Side-chain replacements in a minibinder against a Nocardia EndoU domain protein

The target is a bacterial EndoU nuclease domain-containing protein from Nocardia, possibly a single domain of it.

Target sequence: MTQGSEDYILGKHIKDAANYDASKGTWPDGTTGEDLDDLAEAAENSPARGPNKDGNFEREIDAGKTIGSVPEQLGGHVTTRYKVVTDRFGGVITMYPIP

Starting minibinder sequence: QPPDKLIARFLVFDPKKGVEWTVKASIKRDKNGVISARLRLVNGGPMSESMLAEAIEITREIIEKEMN

The two are predicted to dock like this:
Amino acid sequence: MTQGSEDYILGKHIKDAANYDASKGTWPDGTTGEDLDDLAEAAENSPARGPNKDGNFEREIDAGKTIGSVPEQLGGHVTTRYKVVTDRFGGVITMYPIP
Amino acid sequence: QPPDKLIARFLVFDPKKGVEWTVKASIKRDKNGVISARLRLVNGGPMSESMLAEAIEITREIIEKEMN
């Protein structure tokens, strides 16, 4: 995963970040790019569906452990599940916790 | 100067399950200039004939583009 993708993901999915999106799940404070790399690599074992309307592929993964929180609109509780969105060649576009 | 080794990852479609799976292609050129590739699903499952054919085609395109 590129540095630009990590900065974008952390900016949108960390609650106190400048680009925080309350309609999306959030990663815990202190989540690093290395943590996100590990989760994206683990997602390669899961099936992908696509292409979506943007031409990308989506995986929904259960990590089997708490990895973040669902959107505040859904109560903001912890979750073990996350989504990874990639191009056909595994380039990560975005990733975030899901219900 | 094209590389002698390349690892590529890409999706191939599984028509039976209606999903895409990640293939890892390990590509190398030997000292005689012969290019070979090993293809496997990252999840360790078997590739159907259609998945293998797609994976081979994508691998050929990668070789052509990246290794000449």
């Amino acid at each position: 995963m590129t540095q630009g993708s990590e900065d974008y993901i952390l900016g949108k999915h960390i609650k106190d970040a400048a680009n925080y999106d309350a309609s999306k799940g959030t990663w815990p404070d202190g989540t690093t790019g290395e943590d996100l790399d590990d989760l994206a690599e683990a997602a390669e074992n899961s099936p992908a569906r696509g292409p979506n309307k943007d031409g990308n592929f989506e995986r929904e993964i259960d990590a089997g452990k708490t990895i973040g929180s669902v959107p505040e609109q859904l109560g903001g509780h912890v979750t073990t599940r996350y989504k990874v969105v990639t191009d056909r060649f595994g380039g990560v576009i975005t990733m975030y916790p899901i219900p | 100067q094209p590389p002698d080794k390349l690892i590529a990852r890409f999706l191939v479609f599984d028509p039976k399950k209606g999903v895409e799976w990640t293939v890892k292609a390990s590509i190398k050129r030997d000292k005689n200039g012969v290019i070979s590739a090993r293809l496997r699903l990252v999840n360790g499952g078997p590739m159907s004939e259609s998945m293998l054919a797609e994976a081979i085609e994508i691998t050929r395109e990668i070789i052509e583009k990246e290794m000449n």

All structures and outcomes are computed rather than measured, with each effect inferred by comparing predicted interfaces.

The first trial puts glutamine in place of binder Gly18 and asparagine in place of Thr22: a far worse predicted binder than the template, meaning the best design so far, here the starting one. Both positions lie on the binder's second strand. In the template, Gly18 only grazes target Arg49, while Thr22 rests against target Glu44 and hydrogen bonds to Arg59. The variant cannot be placed reliably on the target. An amide may substitute poorly for the short hydroxyl side chain, or the strand may need glycine's flexibility, but the two effects cannot be separated.

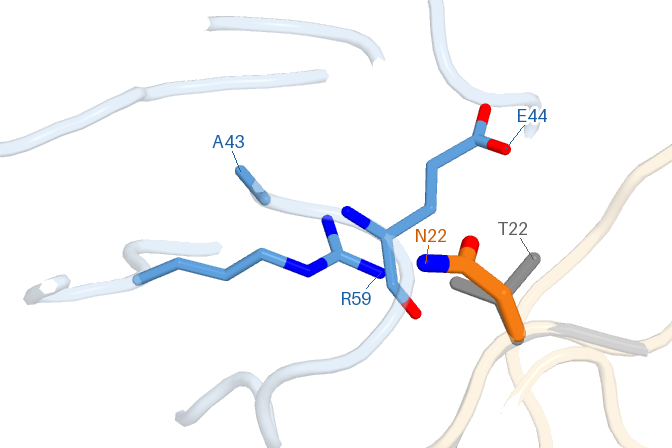
Asparagine in place of binder Thr22, laid onto the template's pose near target Ala43, Glu44 and Arg59, with the old side chain gray, the new one orange and target residues blue. Only one of the repeated predictions is pictured each time, with dashes for its possible hydrogen bonds; the text counts only contacts that most of the models share.

Trial 2 sets tryptophan in place of Phe10, and the prediction is far worse than for the template. Phe10, on the binder's first strand, lies against Phe89 in a target loop. Tryptophan is also aromatic, yet the variant has no dependable binding mode. Its larger double ring may not fit the space that a phenyl ring occupies.

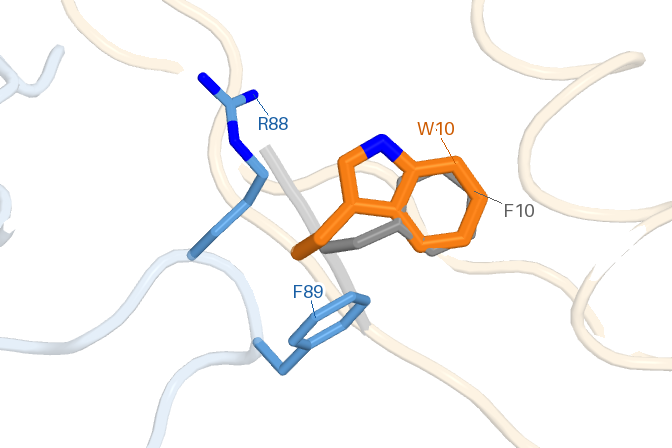
Tryptophan in place of binder Phe10, laid onto the template's pose beside target Arg88 and Phe89.

In trial 3, the variant with glutamate in place of Lys5 is predicted to gain affinity for the target. Neither side chain makes a consistent target contact from this position on the first strand, so the contacts do not explain the gain. Reversing the charge could affect the binder's own fold or its longer-range electrostatics. Glu5 is carried into the template.

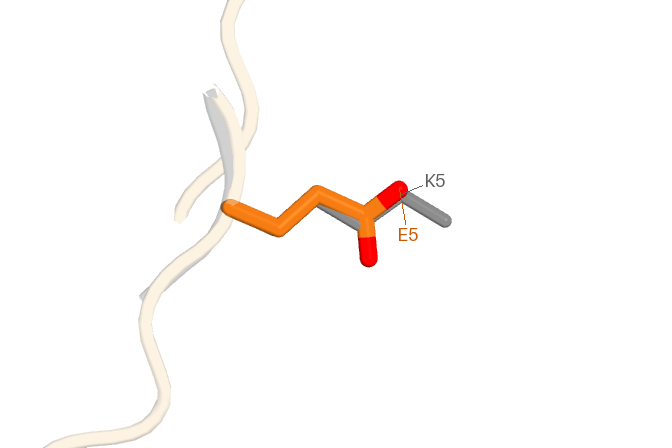
Glutamate in place of binder Lys5, with no target residue close enough to be drawn.

Trial 4, phenylalanine in place of Leu11, is expected to bind far more loosely than the template. From the binder's first strand, Leu11 nestles against target Ala48, Phe57 and Arg88, and its backbone hydrogen bonds to the backbone of Arg88. With phenylalanine, the modelled complex becomes uncertain. A rigid ring probably fits this site less well than a branched aliphatic chain, and could push the two backbones apart.

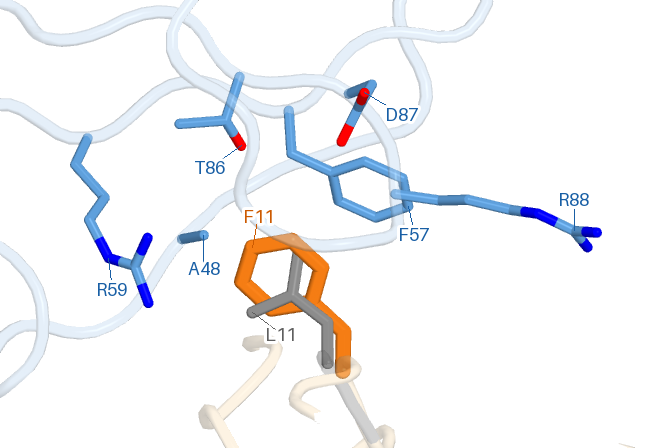
Phenylalanine in place of binder Leu11, among target Ala48, Phe57, Arg59, Thr86, Asp87 and Arg88.

Trial 5 combines glutamate in place of Val19 with aspartate in place of Glu54: a much poorer binder by prediction. Val19, on the second strand, contacts target Pro47 and Arg49, whereas Glu54, on the binder's first helix, only brushes target Arg88 in this template. No reliable arrangement emerges for the variant. Glutamate might have paired with Arg49, but it also puts a charge against the nonpolar proline ring, and aspartate has less reach toward Arg88. Either replacement could be responsible.

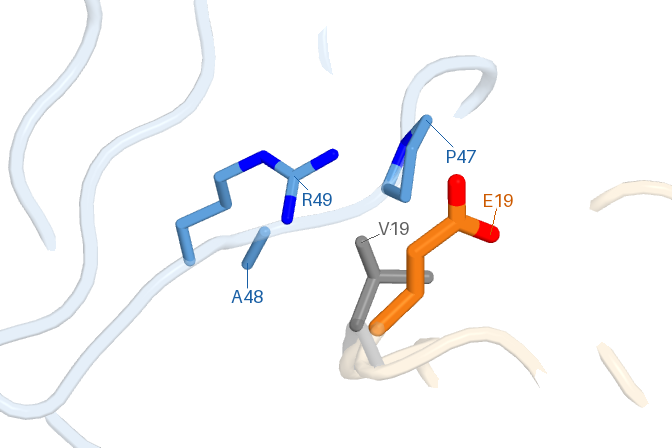
Glutamate in place of binder Val19, next to target Pro47, Ala48 and Arg49.

Trial 6 has asparagine in place of Arg9 and is computed to be far worse than the template. Arg9 reaches from the binder's first strand to form a salt bridge with Glu44 on a target helix. Asparagine is shorter and neutral, and makes only glancing contact with target Glu44 and Phe89. Loss of the charge pair is the likely cause.

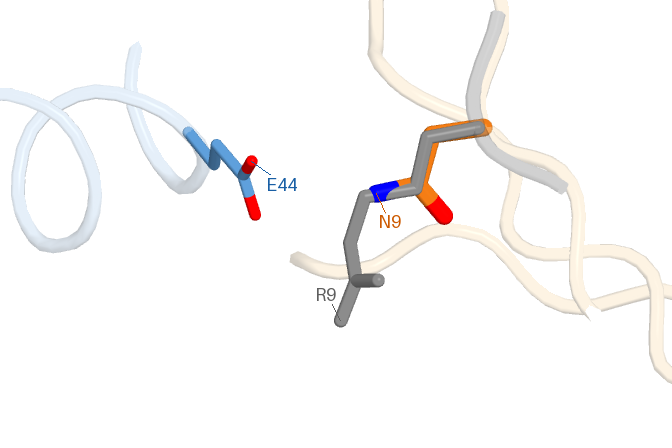
Asparagine in place of binder Arg9, near target Glu44.

With aspartate in place of Thr22, the variant of trial 7 is predicted to lose much of its affinity. The template's threonine hydrogen bonds to target Arg59, and a carboxylate could in principle pair with that arginine. Instead, the binder's position on the target becomes uncertain. Target Glu44 is also close and may repel the new charge. Asparagine, in the first trial, is similar in shape, so this site may simply prefer a small hydroxyl side chain.

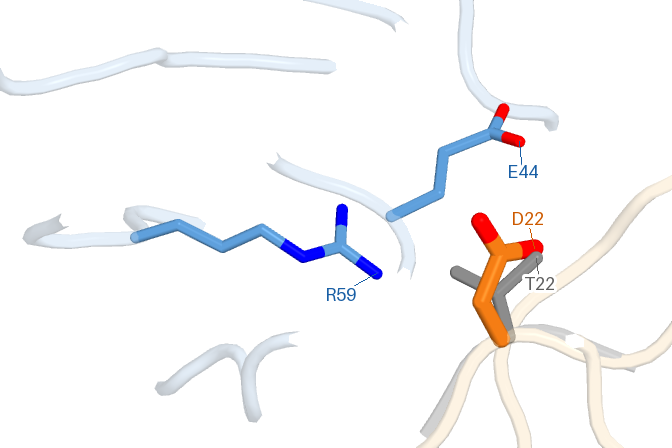
Aspartate in place of binder Thr22, laid onto the template's pose near target Glu44 and Arg59.

Asparagine in place of Trp21, in trial 8, probably binds far less tightly than the template, according to the prediction. Trp21 extends from the binder's second strand over Ser46 and Pro47 in a target loop. Proline packs well against aromatic faces, and a small polar amide offers no comparable surface. This may be why the variant yields no convincing complex.

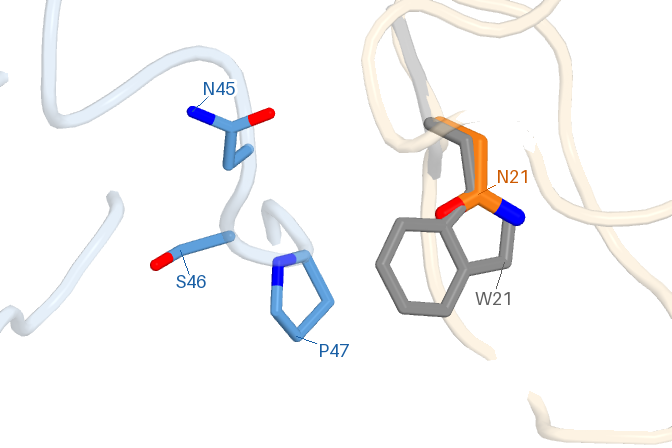
Asparagine in place of binder Trp21, laid onto the template's pose beside target Asn45, Ser46 and Pro47.

Trial 9 introduces leucine in place of Arg9: a far weaker predicted binder. Leucine can neither form a salt bridge nor hydrogen bond through its side chain to target Glu44, and the variant finds no well-defined placement. A polar and a nonpolar neutral residue both fare badly here, which suggests that arginine's positive charge and reach are what matter.

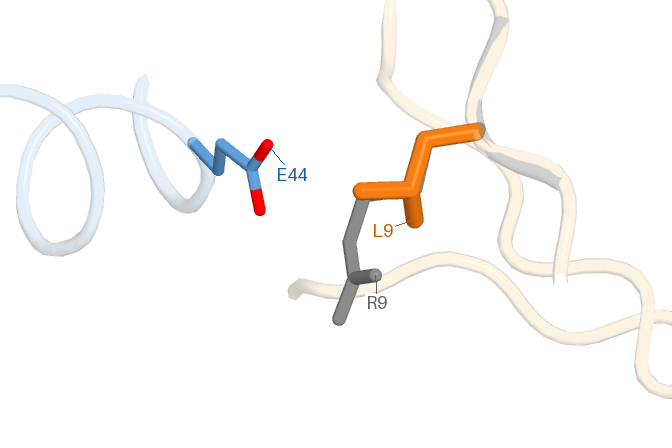
Leucine in place of binder Arg9, laid onto the template's pose near target Glu44.

Trial 10 pairs serine in place of Thr22 with leucine in place of Met47, and is computed to be better than the template. Serine retains the hydroxyl and the hydrogen bond to target Arg59, giving up only a methyl group. Binder position 47 lies in a loop and makes no lasting target contact as either methionine or leucine. The contacts do not account for the improvement, and neither replacement can be credited alone, although the result agrees with a preference for a hydroxyl at position 22. Both join Glu5 in the template.

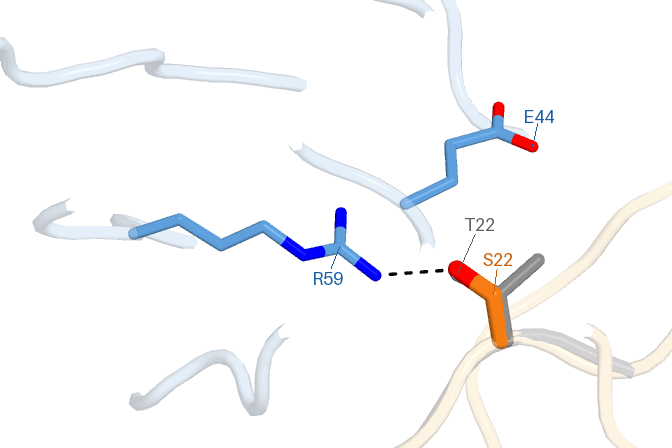
Serine in place of binder Thr22, near target Glu44 and Arg59.

The variant of trial 11, with lysine in place of Ile58, is expected to lose a great deal of affinity. Ile58 sits on the binder's first helix and only skims target Arg88 and Phe89, yet the lysine variant cannot be positioned with any certainty. So light a contact hardly explains the loss. A positive charge near Arg88 may be unfavorable, or isoleucine may help hold the binder's helix against its strands.

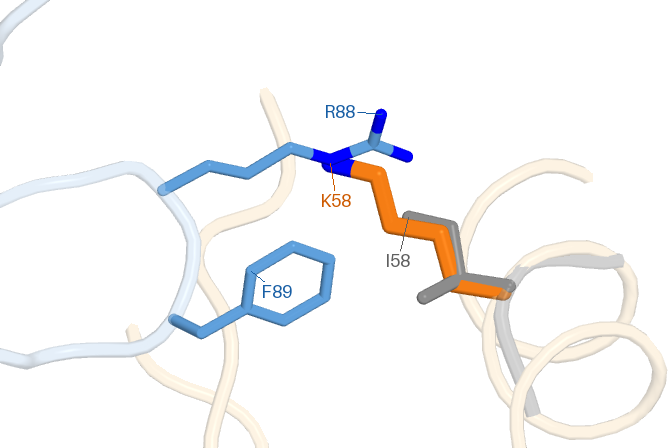
Lysine in place of binder Ile58, laid onto the template's pose near target Arg88 and Phe89.

Trial 12 brings asparagine in place of Leu11 together with tyrosine in place of Val42, and the predicted binding is far looser than the template's. Leu11 lies against target Ala48 and Phe57 and pairs its backbone with Arg88, while Val42, in a binder loop, touches target Glu44. The variant has no trustworthy bound structure. Asparagine would bring a polar group to a nonpolar patch, and tyrosine could crowd Glu44, though their separate contributions are unknown.

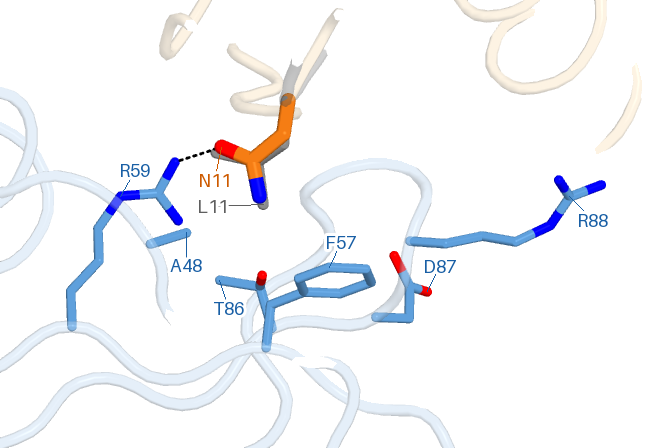
Asparagine in place of binder Leu11, among target Ala48, Phe57, Arg59, Thr86, Asp87 and Arg88.

Trial 13 is tyrosine in place of Leu11: a much worse binder, as modelled. Leucine's packing against target Ala48 and Phe57 and its backbone bond to Arg88 give way to an uncertain complex. Tyrosine and phenylalanine behave alike here, which points to the bulk and shape of the ring as the problem, more than the hydroxyl.

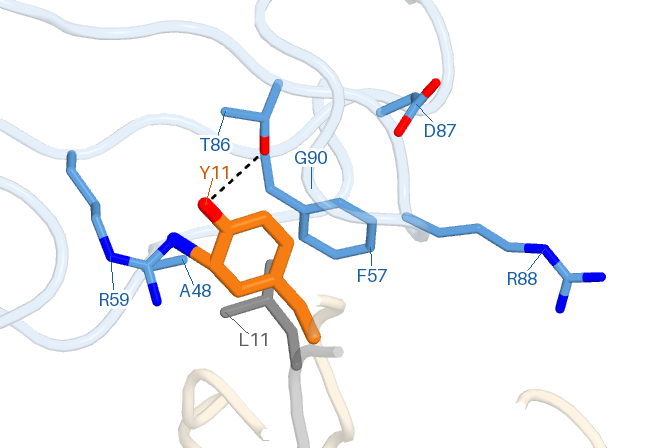
Tyrosine in place of binder Leu11, among target Ala48, Phe57, Arg59, Thr86, Asp87, Arg88 and Gly90.

Trial 14 uses tryptophan in place of Glu20 and is predicted to be better than the template. Glu20, on the second strand, forms a backbone hydrogen bond with target Ala48 and touches Ala48 and Phe57. Its salt bridge to target Arg88 in the starting design is already absent from this template. Tryptophan preserves the backbone bond and both contacts, extends its packing to target Arg49 and Arg88, and adds a hydrogen bond to the backbone of Gly50. Binder Leu11 also regains contact with Arg88. The indole probably suits this site because it offers a broad face to the surrounding side chains as well as an NH donor. Trp20 is carried into the template.

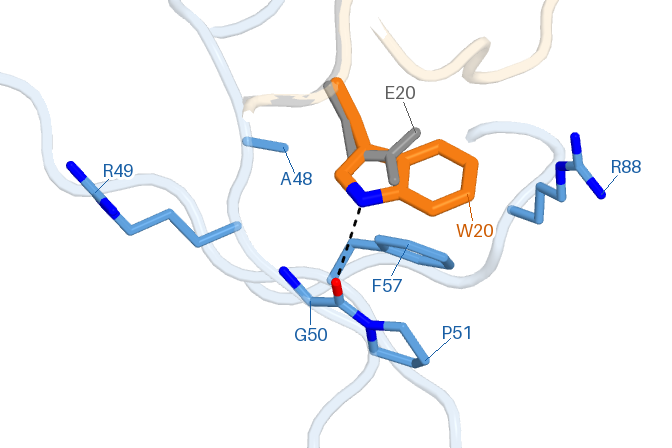
Tryptophan in place of binder Glu20, among target Ala48, Arg49, Gly50, Pro51, Phe57 and Arg88.

In trial 15, the variant with glutamine in place of Val42 and tyrosine in place of Asn43 is predicted to lose affinity. Both positions lie in a binder loop facing a target helix. Glutamine still rests on target Glu44, as valine does, but tyrosine only grazes target Asn45, against which asparagine sits closely. Binder Ser22 gains a hydrogen bond to Glu44, while binder Arg9 loses its salt bridge to that residue. The exchange appears unfavorable, in keeping with the earlier trials at Arg9, but cannot be assigned to one replacement.

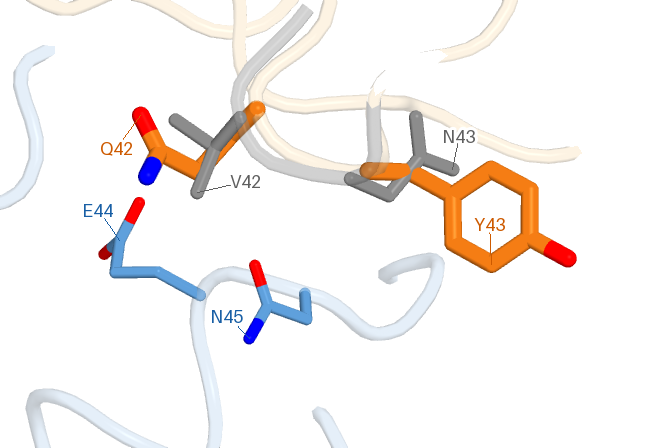
Glutamine in place of binder Val42 and tyrosine in place of Asn43, beside target Glu44 and Asn45.

Trial 16, aspartate in place of Phe10 with glutamine in place of Trp21, is likely, on the prediction, to be far looser than the template. It removes both the ring that meets target Phe89 and the ring that covers target Ser46 and Pro47, and no credible binding mode remains. The individual costs are unresolved, but each position is also sensitive to replacement on its own, and these smaller polar side chains probably cannot reproduce the aromatic packing.

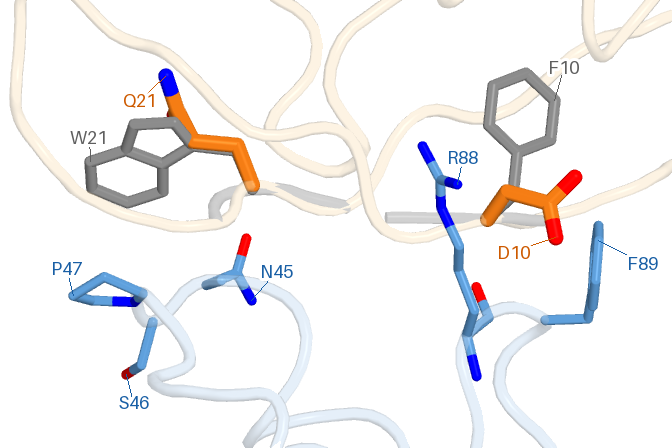
Aspartate in place of binder Phe10 and glutamine in place of Trp21, laid onto the template's pose near target Asn45, Ser46, Pro47, Arg88 and Phe89.

Trial 17 places valine in place of Leu11: essentially no change in predicted binding. Valine keeps the packing against target Phe57 and Arg88 and the bond between the two backbones. It loses contact with target Ala48 and a further hydrogen bond to Arg88, and the template's salt bridge from binder Glu54 to Arg88 also disappears. These contacts seem dispensable here. Unlike the aromatic residues and asparagine, valine is both compact and nonpolar, which may explain why it is tolerated. The template retains leucine.

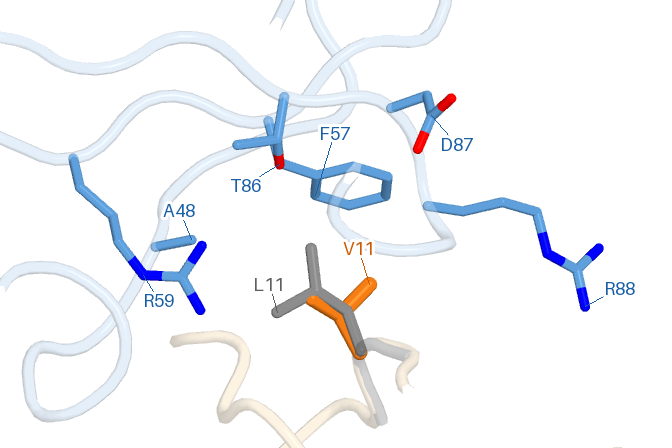
Valine in place of binder Leu11, among target Ala48, Phe57, Arg59, Thr86, Asp87 and Arg88.

The best design overall is that of trial 14, carrying Glu5, Trp20, Ser22 and Leu47. It is predicted to bind far better than the starting design, with a confidently modelled interface.

Final minibinder sequence: QPPDELIARFLVFDPKKGVWWSVKASIKRDKNGVISARLRLVNGGPLSESMLAEAIEITREIIEKEMN

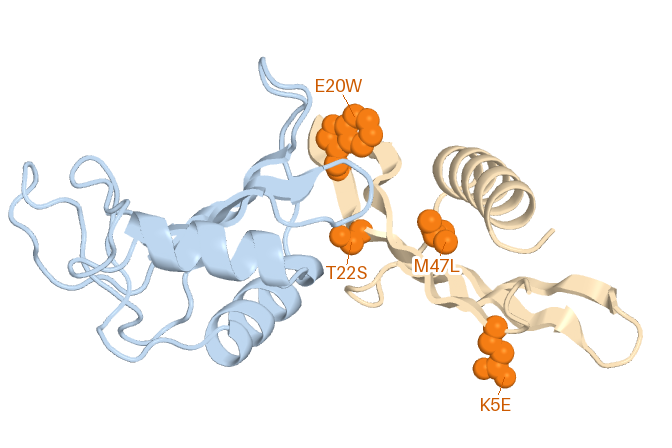
The final complex, with the target pale blue, the binder pale orange and the side chains that differ from the start shown as orange spheres.

For this target, the predictions favor an interface carried by two binder strands, with backbone hydrogen bonds from position 11 to target Arg88 and from position 20 to target Ala48. On the first strand, they favor arginine at 9 to pair with target Glu44, phenylalanine at 10 against target Phe89, and leucine or valine at 11 against target Phe57. On the second, they favor tryptophan at 20 among target Ala48, Arg49, Phe57 and Arg88, tryptophan at 21 over target Pro47, and a small hydroxyl side chain at 22 for target Arg59. Binder Val19, Val42, Asn43 and Glu54 provide supporting contacts, although they are tested only in paired replacements. Away from the interface, Glu5 is favored for reasons the contacts leave open, and Leu47 is supported only together with Ser22.

The predictions disfavor neutral residues at binder position 9, tryptophan at 10, aromatic rings at 11, smaller polar residues at 21, aspartate at 22 and lysine at 58. Paired trials also caution against polar residues at 10 and 11, and against loop replacements that disturb the salt bridge between binder Arg9 and target Glu44.